User: An aspartate on a helix of my target, the GGDEF domain of the uncharacterized signaling protein CC_0091 from Caulobacter vibrioides, faces two arginines of an antibody Fv. What does this site want from a binder?

Target: ESLAVICIDLDHFKEANDQHGHLAGDALLVETARRLQSAVQAPSFAARLGGDEFIVVQIAGGDQPAVAAELAGRLIEMLAAPVPFDGQELAMGSSLGVSLYPDDGRTAEALMANADMALYRAKESGRGVYRFFKR

Starting design: VH: QVQLVQSGAEVKKPGASVKVSCKASGYSFLRYYTHWVRQAPGQGLEWMGRIAPVDGTTKYAPRLQDRVTMTRDTSTSTVYMELSSLRSEDTAVYYCARQKIRDPRDINVWGQGTTVTVSS VL: DVVMTQSPLSLPVTLGQPASISCKSSQSLLDKDGNTYLNWFQQRPGQSPRRLIYKASYRQSGVPDRFSGSGSGTDFTLKISRVEAEDVGVYYCMQTLEYPFTFGQGTRLEIK

Computed backbone of the complex, before any changes:
């Protein structure tokens, strides 16, 4: 019925790699995947597309955009918690871009491209927030 | 592998138009802007504009906006740059390059270049 | 338009010695997101440009660590700690803060 694509960018991923090495970056990626999987249930799912790119596909039984906004808010809060690594806690946080089927695209690639545009606006706004795509 | 493969060299007369293609492979075509940059013989680089393949929207350099048109064909993952009313100073190598939409600073993969020669 | 001015335009260097290239912008390249949108490109003879540095100081993956970028606001520097033969070519700074994106004039690095 309604479907949302949420593209996710980890706000401090490059800094973690630069300051603490690639194993720290890997720890952030593993924990991100774990948290995203815990936040969604079938038929909705989370996926890693490679590197530090993550998506959530929300298959909602309710009215958009409200259902996607509620999930996006929960993801922001959940991904804000630090990640334990080697006896210390690594800073994390996320910025999210949201696109809605079918208004924001009718193919997976188009929805992801438009969510990427919204994600850029979230990062431009100071990070740690979500944005919906708008024309 | 990530590639941008451009069409071959062109020789044109003043007043004609040229249309250069840039075929993308090895990456998600709709998730990247495609930019065009040209370089006249012995000269520096000049940004011409960019297109968003997902919706076809463009931004052009003001110097060229009256003569340049960028289009794309999403079914072939190809971007086109057309420059009209050609002049001898349009003689240049024309490059396409990609930029990730979510990261506006990531212009890092370039096509091989297309030489366009404008002569009478 | 943001004007980008490089110096020197020609830079003969002895192999193994350091090289330094200056780039100045006509306005600050610092964005409200805290990043500075200044890039450095290398163009070897007969080749397409290749990015070396982004956000003023971040080295592109695969670029040797002898290349470093620094600077803020309007003044930027690309340094090569020890010039090697494959470093011959033209170096361009480029701003990507606002359209139209603009390049410096280029600095031709040559081995003397």
């Amino acid at each position: 019925e309604s479907l949302a694509v949420i593209c996710i960018d980890l706000d401090h991923f490059k800094e973690a790699n630069d300051q603490h090495g690639h194993l720290a970056g890997d720890a952030l990626l593993v924990e991100t995947a774990r948290r995203l999987q815990s936040a969604v249930q079938a038929p909705s799912f989370a996926a890693r597309l490679g590197g530090d790119e993550f998506i959530v596909v929300q298959i909602a039984g309710g009215d958009q955009p409200a259902v996607a906004a509620e999930l996006a808010g929960r993801l922001i809060e959940m991904l804000a918690a630090p990640v334990p690594f080697d006896g210390q806690e690594l800073a994390m946080g996320s910025s999210l871009g949201v696109s809605l089927y079918p208004d924001d695209g009718r193919t997976a690639e188009a929805l992801m491209a438009n969510a990427d545009m919204a994600l850029y606006r979230a990062k431009e706004s100071g990070r740690g927030v979500y944005r919906f795509f708008k024309r | 592998q990530v590639q941008l493969v451009q069409s071959g060299a062109e020789v044109k007369k003043p007043g004609a138009s040229v249309k250069v293609s840039c075929k993308a492979s090895g990456y998600s075509f709709l998730r990247y802007y495609t930019h065009w940059v040209r370089q006249a013989p012995g000269q520096g680089l000049e940004w011409m504009g960019r297109i968003a393949p997902v919706d076809g929207t463009t931004k052009y350099a003001p110097r060229l906006q009256d003569r340049v048109t960028m289009t794309r064909d999403t079914s072939t993952s190809t971007v086109y740059m057309e420059l009209s009313s050609l002049r001898s100073e349009d003689t240049a190598v024309y490059y396409c390059a990609r930029q990730k939409i979510r990261d506006p600073r990531d212009i890092n993969v370039w096509g091989q270049g297309t030489t366009v020669t404008v002569s009478s | 338009d943001v004007v980008m001015t490089q110096s020197p335009l020609s830079l003969p260097v002895t192999l193994g010695q350091p090289a330094s290239i200056s780039c100045k912008s006509s306005q600050s390249l610092l964005d409200k997101d805290g990043n500075t949108y200044l890039n450095w490109f290398q163009q070897r003879p007969g080749q397409s440009p290749r990015r070396l540095i982004y956000k003023a100081s971040y080295r592109q993956s695969g670029v040797p660590d002898r290349f470093s970028g620094s600077g803020s606001g309007t003044d930027f520097t690309l340094k090569i700690s020890r010039v090697e033969a494959e470093d011959v070519g033209v170096y361009y700074c480029m701003q990507t803060l606002e359209y139209p994106f603009t390049f410096g004039q280029g600095t031709r690095l040559e081995i003397k």

Reply: Every structure and binding effect here is computed, not measured. Numbering runs sequentially along each chain, and residues with no chain label are the target's. Each trial builds on the best design so far, and substitutions carry forward only where I say so.

User: The first trial makes heavy-chain A52L, R102S and R105H. The alanine grazes M117, and heavy-chain R105 has no stable partner. Heavy-chain R102 salt-bridges that aspartate, D116, lies against E53 and L119, and hydrogen-bonds to I8 and K123.

Reply: It scores level with the start. Leucine rests on M117 and histidine hydrogen-bonds to Y120, while serine loses E53, I8 and the salt bridge. Gains may offset losses.

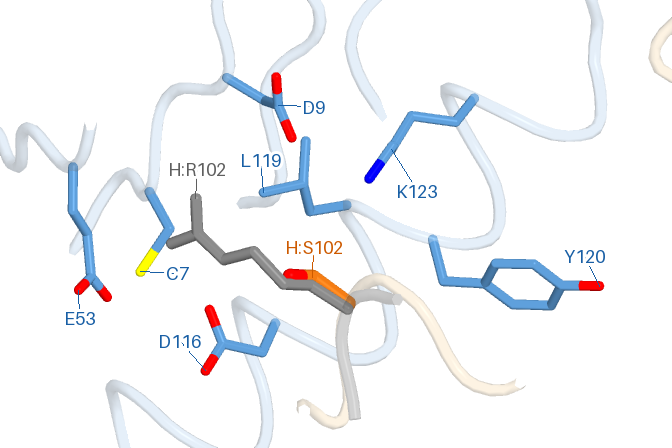
Heavy-chain R102S near E53 and D116, with the old side chain gray, the new one orange and target residues blue. Dashes in these pictures mark polar contacts in a single prediction; the description keeps to bonds found in a majority of the models.

User: What about heavy-chain V54I, D55N and R102S? The valine touches A110 and A113, and the aspartate brushes M117.

Reply: The modelled interaction probably gets weaker. Isoleucine and asparagine keep the old contacts, so they may offer nothing to replace the arginine's.

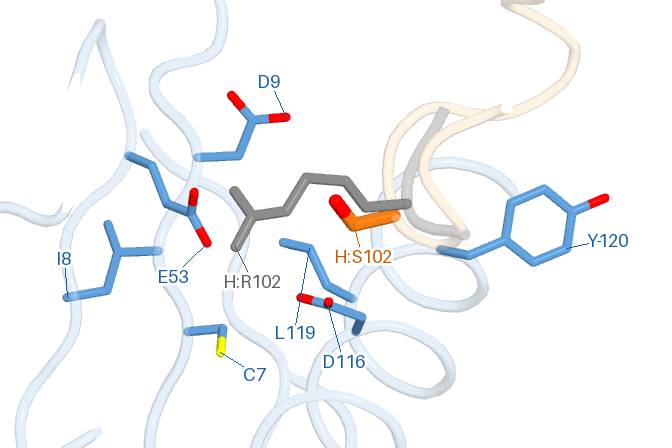
Heavy-chain R102S near I8, E53 and D116.

User: And heavy-chain R102S with light-chain N35D, whose asparagine just reaches R127?

Reply: That scores far below the start. The aspartate salt-bridges R127 but approaches the like-charged E15, and heavy-chain contacts with E109 and A110 slip. Neither substitution can be blamed alone.

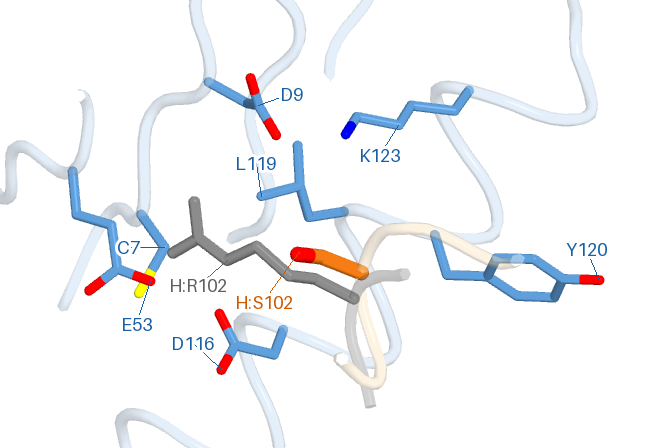
Heavy-chain R102S near D116, L119 and K123.

User: Next, heavy-chain R102S and P104M join light-chain D33N. The proline lies against Y120, and the aspartate skims R127.

Reply: Predicted binding is about unchanged. Methionine keeps Y120, and asparagine hydrogen-bonds to the backbone of K123 and E124, perhaps making up for the arginine.

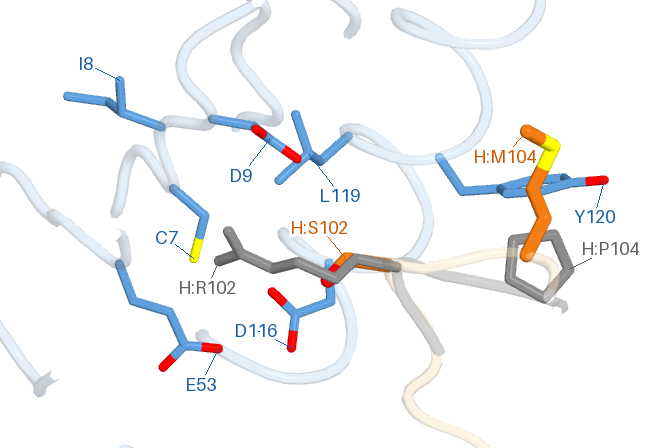
Heavy-chain R102S and P104M near D116 and Y120.

User: Suppose light-chain D33N and heavy-chain R102S come with heavy-chain S28L, replacing a serine that hydrogen-bonds to E109.

Reply: This probably scores below the start. Asparagine again finds the target's backbone, but leucine only leans on E109, and heavy-chain P104 leaves Y120. Those losses may add to the arginine's.

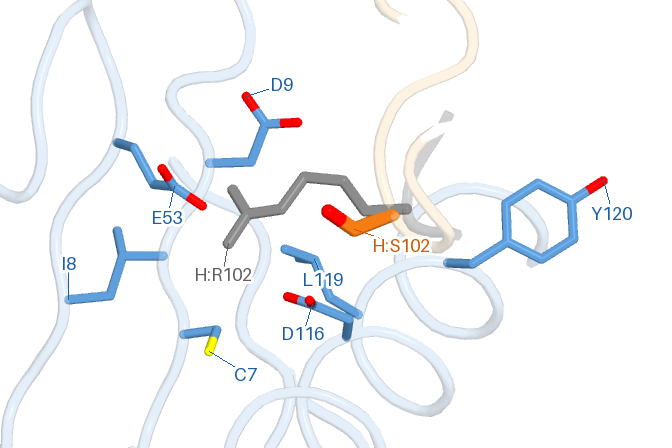
Heavy-chain R102S near E53, D116 and Y120.

User: How about heavy-chain A52L with light-chain N35D and Y99F? The first two positions lightly touch M117 and R127 respectively, and the tyrosine has no lasting contact.

Reply: This is expected to be a stronger binder, and all three substitutions carry forward. Leucine settles against M117, aspartate salt-bridges R127, and heavy-chain I101 gains A113, while phenylalanine has no steady partner. Hydrophobic packing and charge pairing plausibly help, though neither is isolated.

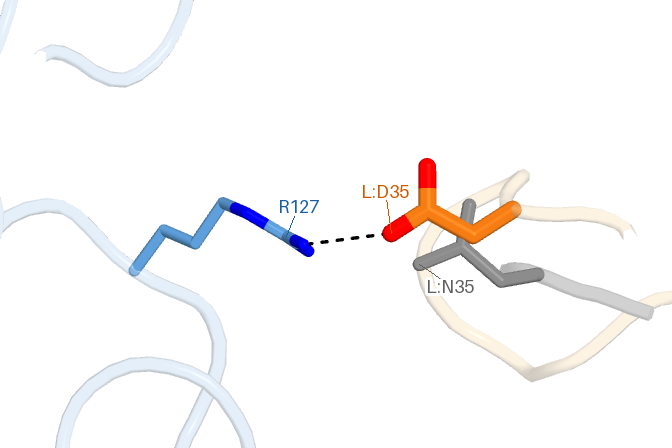
Light-chain N35D beside R127.

User: Now take heavy-chain S28T and V54I with light-chain D33K. The serine hydrogen-bonds to E109, the valine covers A110 and A113, and the aspartate now salt-bridges R127.

Reply: Together they are predicted to weaken binding. Lysine pairs with E124 instead, threonine loses the hydrogen bond, and isoleucine loses A113. The larger heavy-chain residues may fit this helix less well.

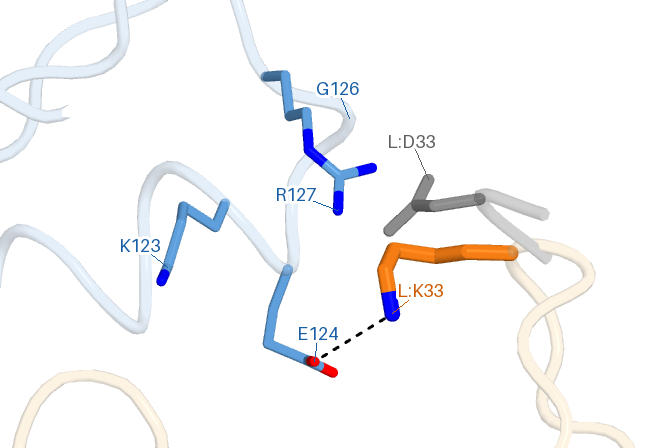
Light-chain D33K near E124 and R127.

User: What of heavy-chain R102D and light-chain D33Y? The old residues form salt bridges with E53 and R127 respectively.

Reply: The design scores far below the best design so far. Its placement is too uncertain to read contacts from, but an aspartate would plausibly be repelled by E53 and D116.

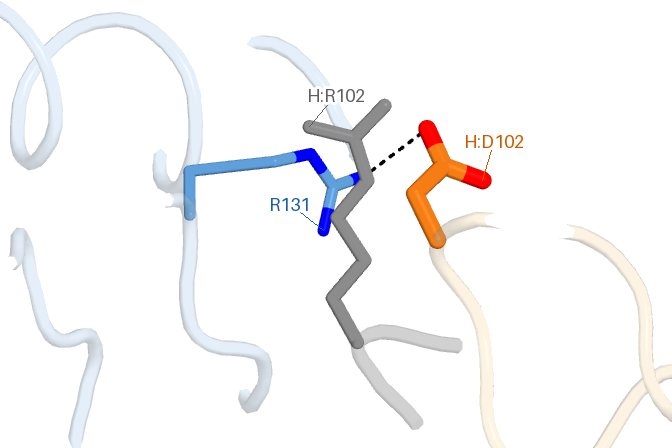
Heavy-chain R102D near R131, with the old binder laid onto the new pose.

User: And heavy-chain R31K and D103Q? The arginine bridges E53 and D116 while lying on M112 and A113, and the aspartate grazes K123.

Reply: The modelled interaction gets much weaker, and no reliable binding mode emerges. Lysine may be unable to span two acids as arginine's broad tip does, though the glutamine could also matter.

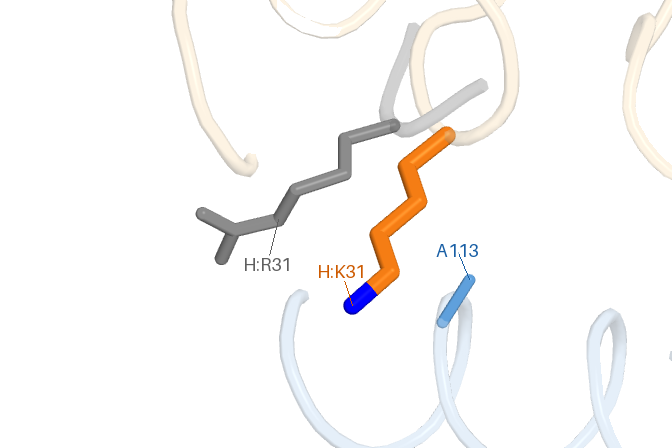
Heavy-chain R31K near A113, with the old binder overlaid on the new pose.

User: Consider heavy-chain L30Y with light-chain D33Y. The leucine touches E109 and A110, its backbone hydrogen-bonding to E109, and the aspartate pairs with R127.

Reply: A weaker binder is expected. The light-chain tyrosine hydrogen-bonds to the backbone from E124 to G126, but heavy-chain positions 28 to 30 lose their hydrogen bonds to E109. The heavy-chain ring may displace that loop.

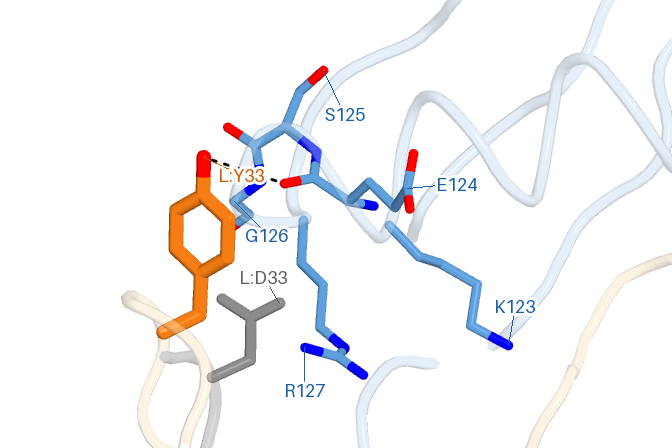
Light-chain D33Y near E124, S125 and G126.

User: What do heavy-chain S28H and light-chain Y58N do? The serine hydrogen-bonds to E109, and the tyrosine rests against K14.

Reply: They are predicted to weaken binding greatly. Histidine touches E109 without the hydrogen bond, and asparagine swaps packing for a hydrogen bond to K14. Either exchange could be costly, as could heavy-chain R105 nearing the positive K123 and R127.

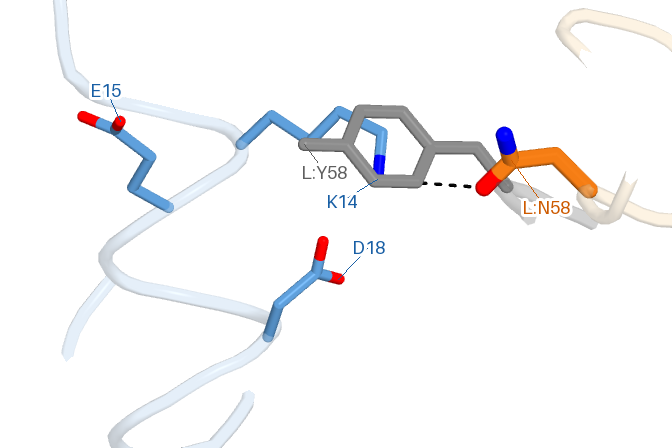
Light-chain Y58N near K14, E15 and D18.

User: Take heavy-chain S28N, R102Y and D103Q. The serine engages E109, the arginine meets E53 and D116, and the aspartate brushes K123.

Reply: This scores far below the best design so far, with no trustworthy placement. Contacts cannot explain it, though a bulky neutral ring seems ill suited to the acidic pocket.

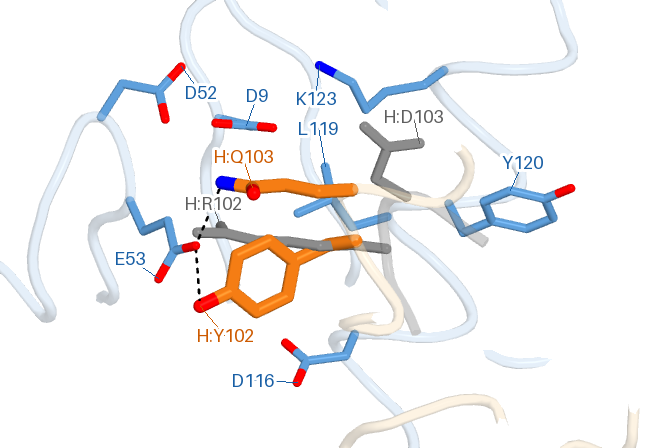
Heavy-chain R102Y and D103Q near E53, D116 and K123.

User: How does heavy-chain R102S fare with light-chain Y58N and Q60A? The arginine pairs with E53, the tyrosine touches K14, and the glutamine has no regular contact.

Reply: The modelled interaction gets weaker. Asparagine still touches K14, and serine keeps L119 and K123 but loses E53 and D116. Heavy-chain K100 picks up E53, apparently without making up the difference.

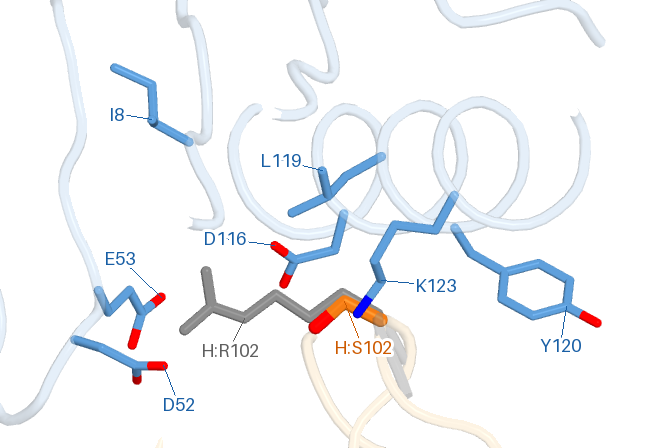
Heavy-chain R102S near E53, D116 and L119.

User: What about light-chain D33N alone, replacing the aspartate that salt-bridges R127?

Reply: It is predicted to strengthen binding and carries forward. Asparagine hydrogen-bonds to the backbone of K123 and E124. The credit belongs to this substitution, probably because an amide can donate to backbone carbonyls where aspartate cannot, while light-chain D35 still pairs with R127.

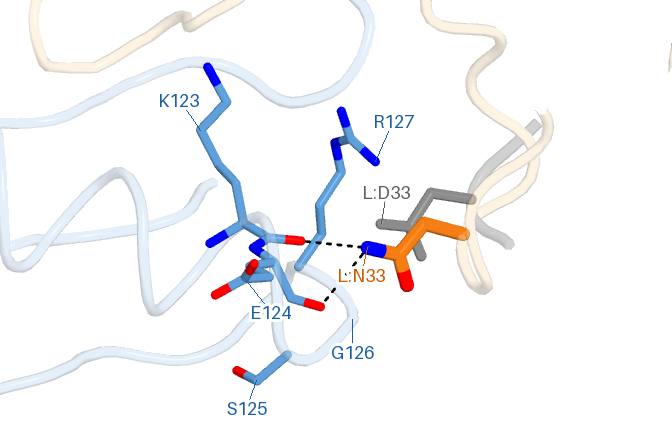
Light-chain D33N near K123, E124 and R127.

User: Then heavy-chain S28L, R102S and P104M? The serine hydrogen-bonds to E109, the arginine bridges E53 and D116, and the proline sits on Y120.

Reply: It scores about level with the best design so far. The hydrogen bond, both bridges and the Y120 contact go, so these positions' contacts don't explain the tie. New salt bridges from heavy-chain K100 to E53 and heavy-chain D103 to K123 may compensate.

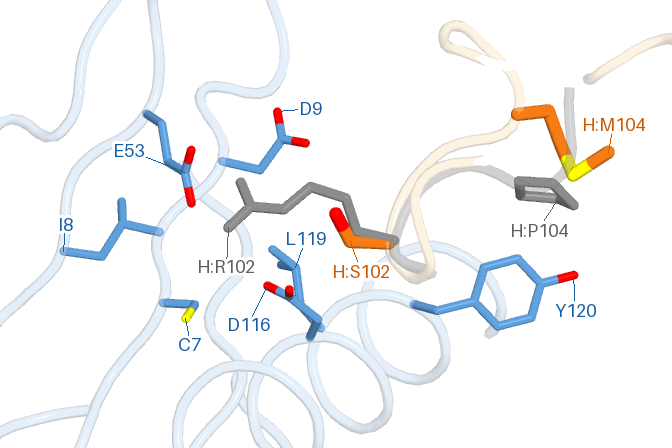
Heavy-chain R102S and P104M near E53, D116 and Y120.

User: And heavy-chain T34I and R105H? The threonine has no persistent contact, and the arginine lies near K123 and R127.

Reply: The pair scores slightly above the best design so far and is kept. Neither new residue holds a target contact, though heavy-chain S28 now also packs against E109. Relief of repulsion between positive charges is a plausible reason, but the isoleucine may contribute.

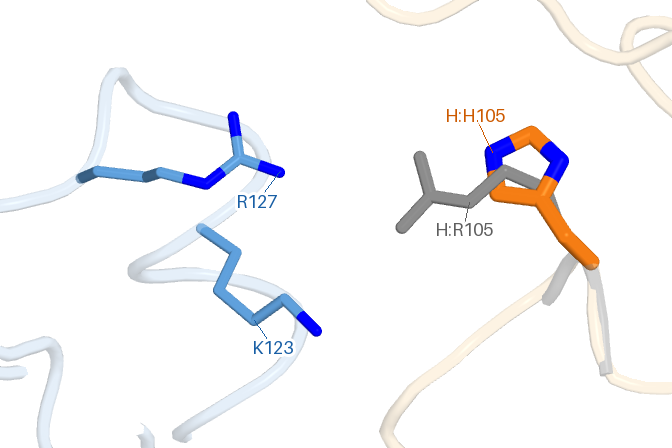
Heavy-chain R105H near K123 and R127.

User: Which design comes out best overall?

Reply: The one with heavy-chain T34I, A52L and R105H and light-chain D33N, N35D and Y99F. It is expected to be a far stronger binder than the start, and its interface is predicted with confidence.

Final design: VH: QVQLVQSGAEVKKPGASVKVSCKASGYSFLRYYIHWVRQAPGQGLEWMGRILPVDGTTKYAPRLQDRVTMTRDTSTSTVYMELSSLRSEDTAVYYCARQKIRDPHDINVWGQGTTVTVSS VL: DVVMTQSPLSLPVTLGQPASISCKSSQSLLDKNGDTYLNWFQQRPGQSPRRLIYKASYRQSGVPDRFSGSGSGTDFTLKISRVEAEDVGVYYCMQTLEFPFTFGQGTRLEIK

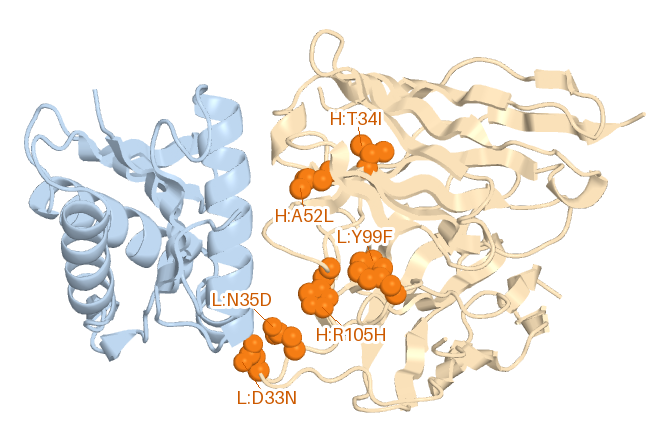
The final complex, with the target pale blue, the binder pale orange and side chains that differ from the start as orange spheres.

User: So what does this target want?

Reply: The predictions favor arginines at heavy-chain 31 and 102, facing the acidic E53 and D116. Serine at heavy-chain 102 sometimes ties but never leads. Designs with aspartate or tyrosine there, or lysine at heavy-chain 31, score far lower, always alongside other substitutions.

Around that core, they favor a small hydrogen-bonding serine at heavy-chain 28, which joins the backbone of heavy-chain 29 and 30 in holding E109. Nonpolar heavy-chain L30, V54, I101 and P104 cover the helix from A110 to Y120, and light-chain Y58 lies against K14. Near the end of that helix, they favor a neutral amide at light-chain 33 for the target's backbone and an acid at light-chain 35 for R127.

On the less certain evidence of combined substitutions, they advise against extra bulk at heavy-chain 28, 30 and 54, losing the ring at light-chain 58, and placing more positive charge beside K123 and R127.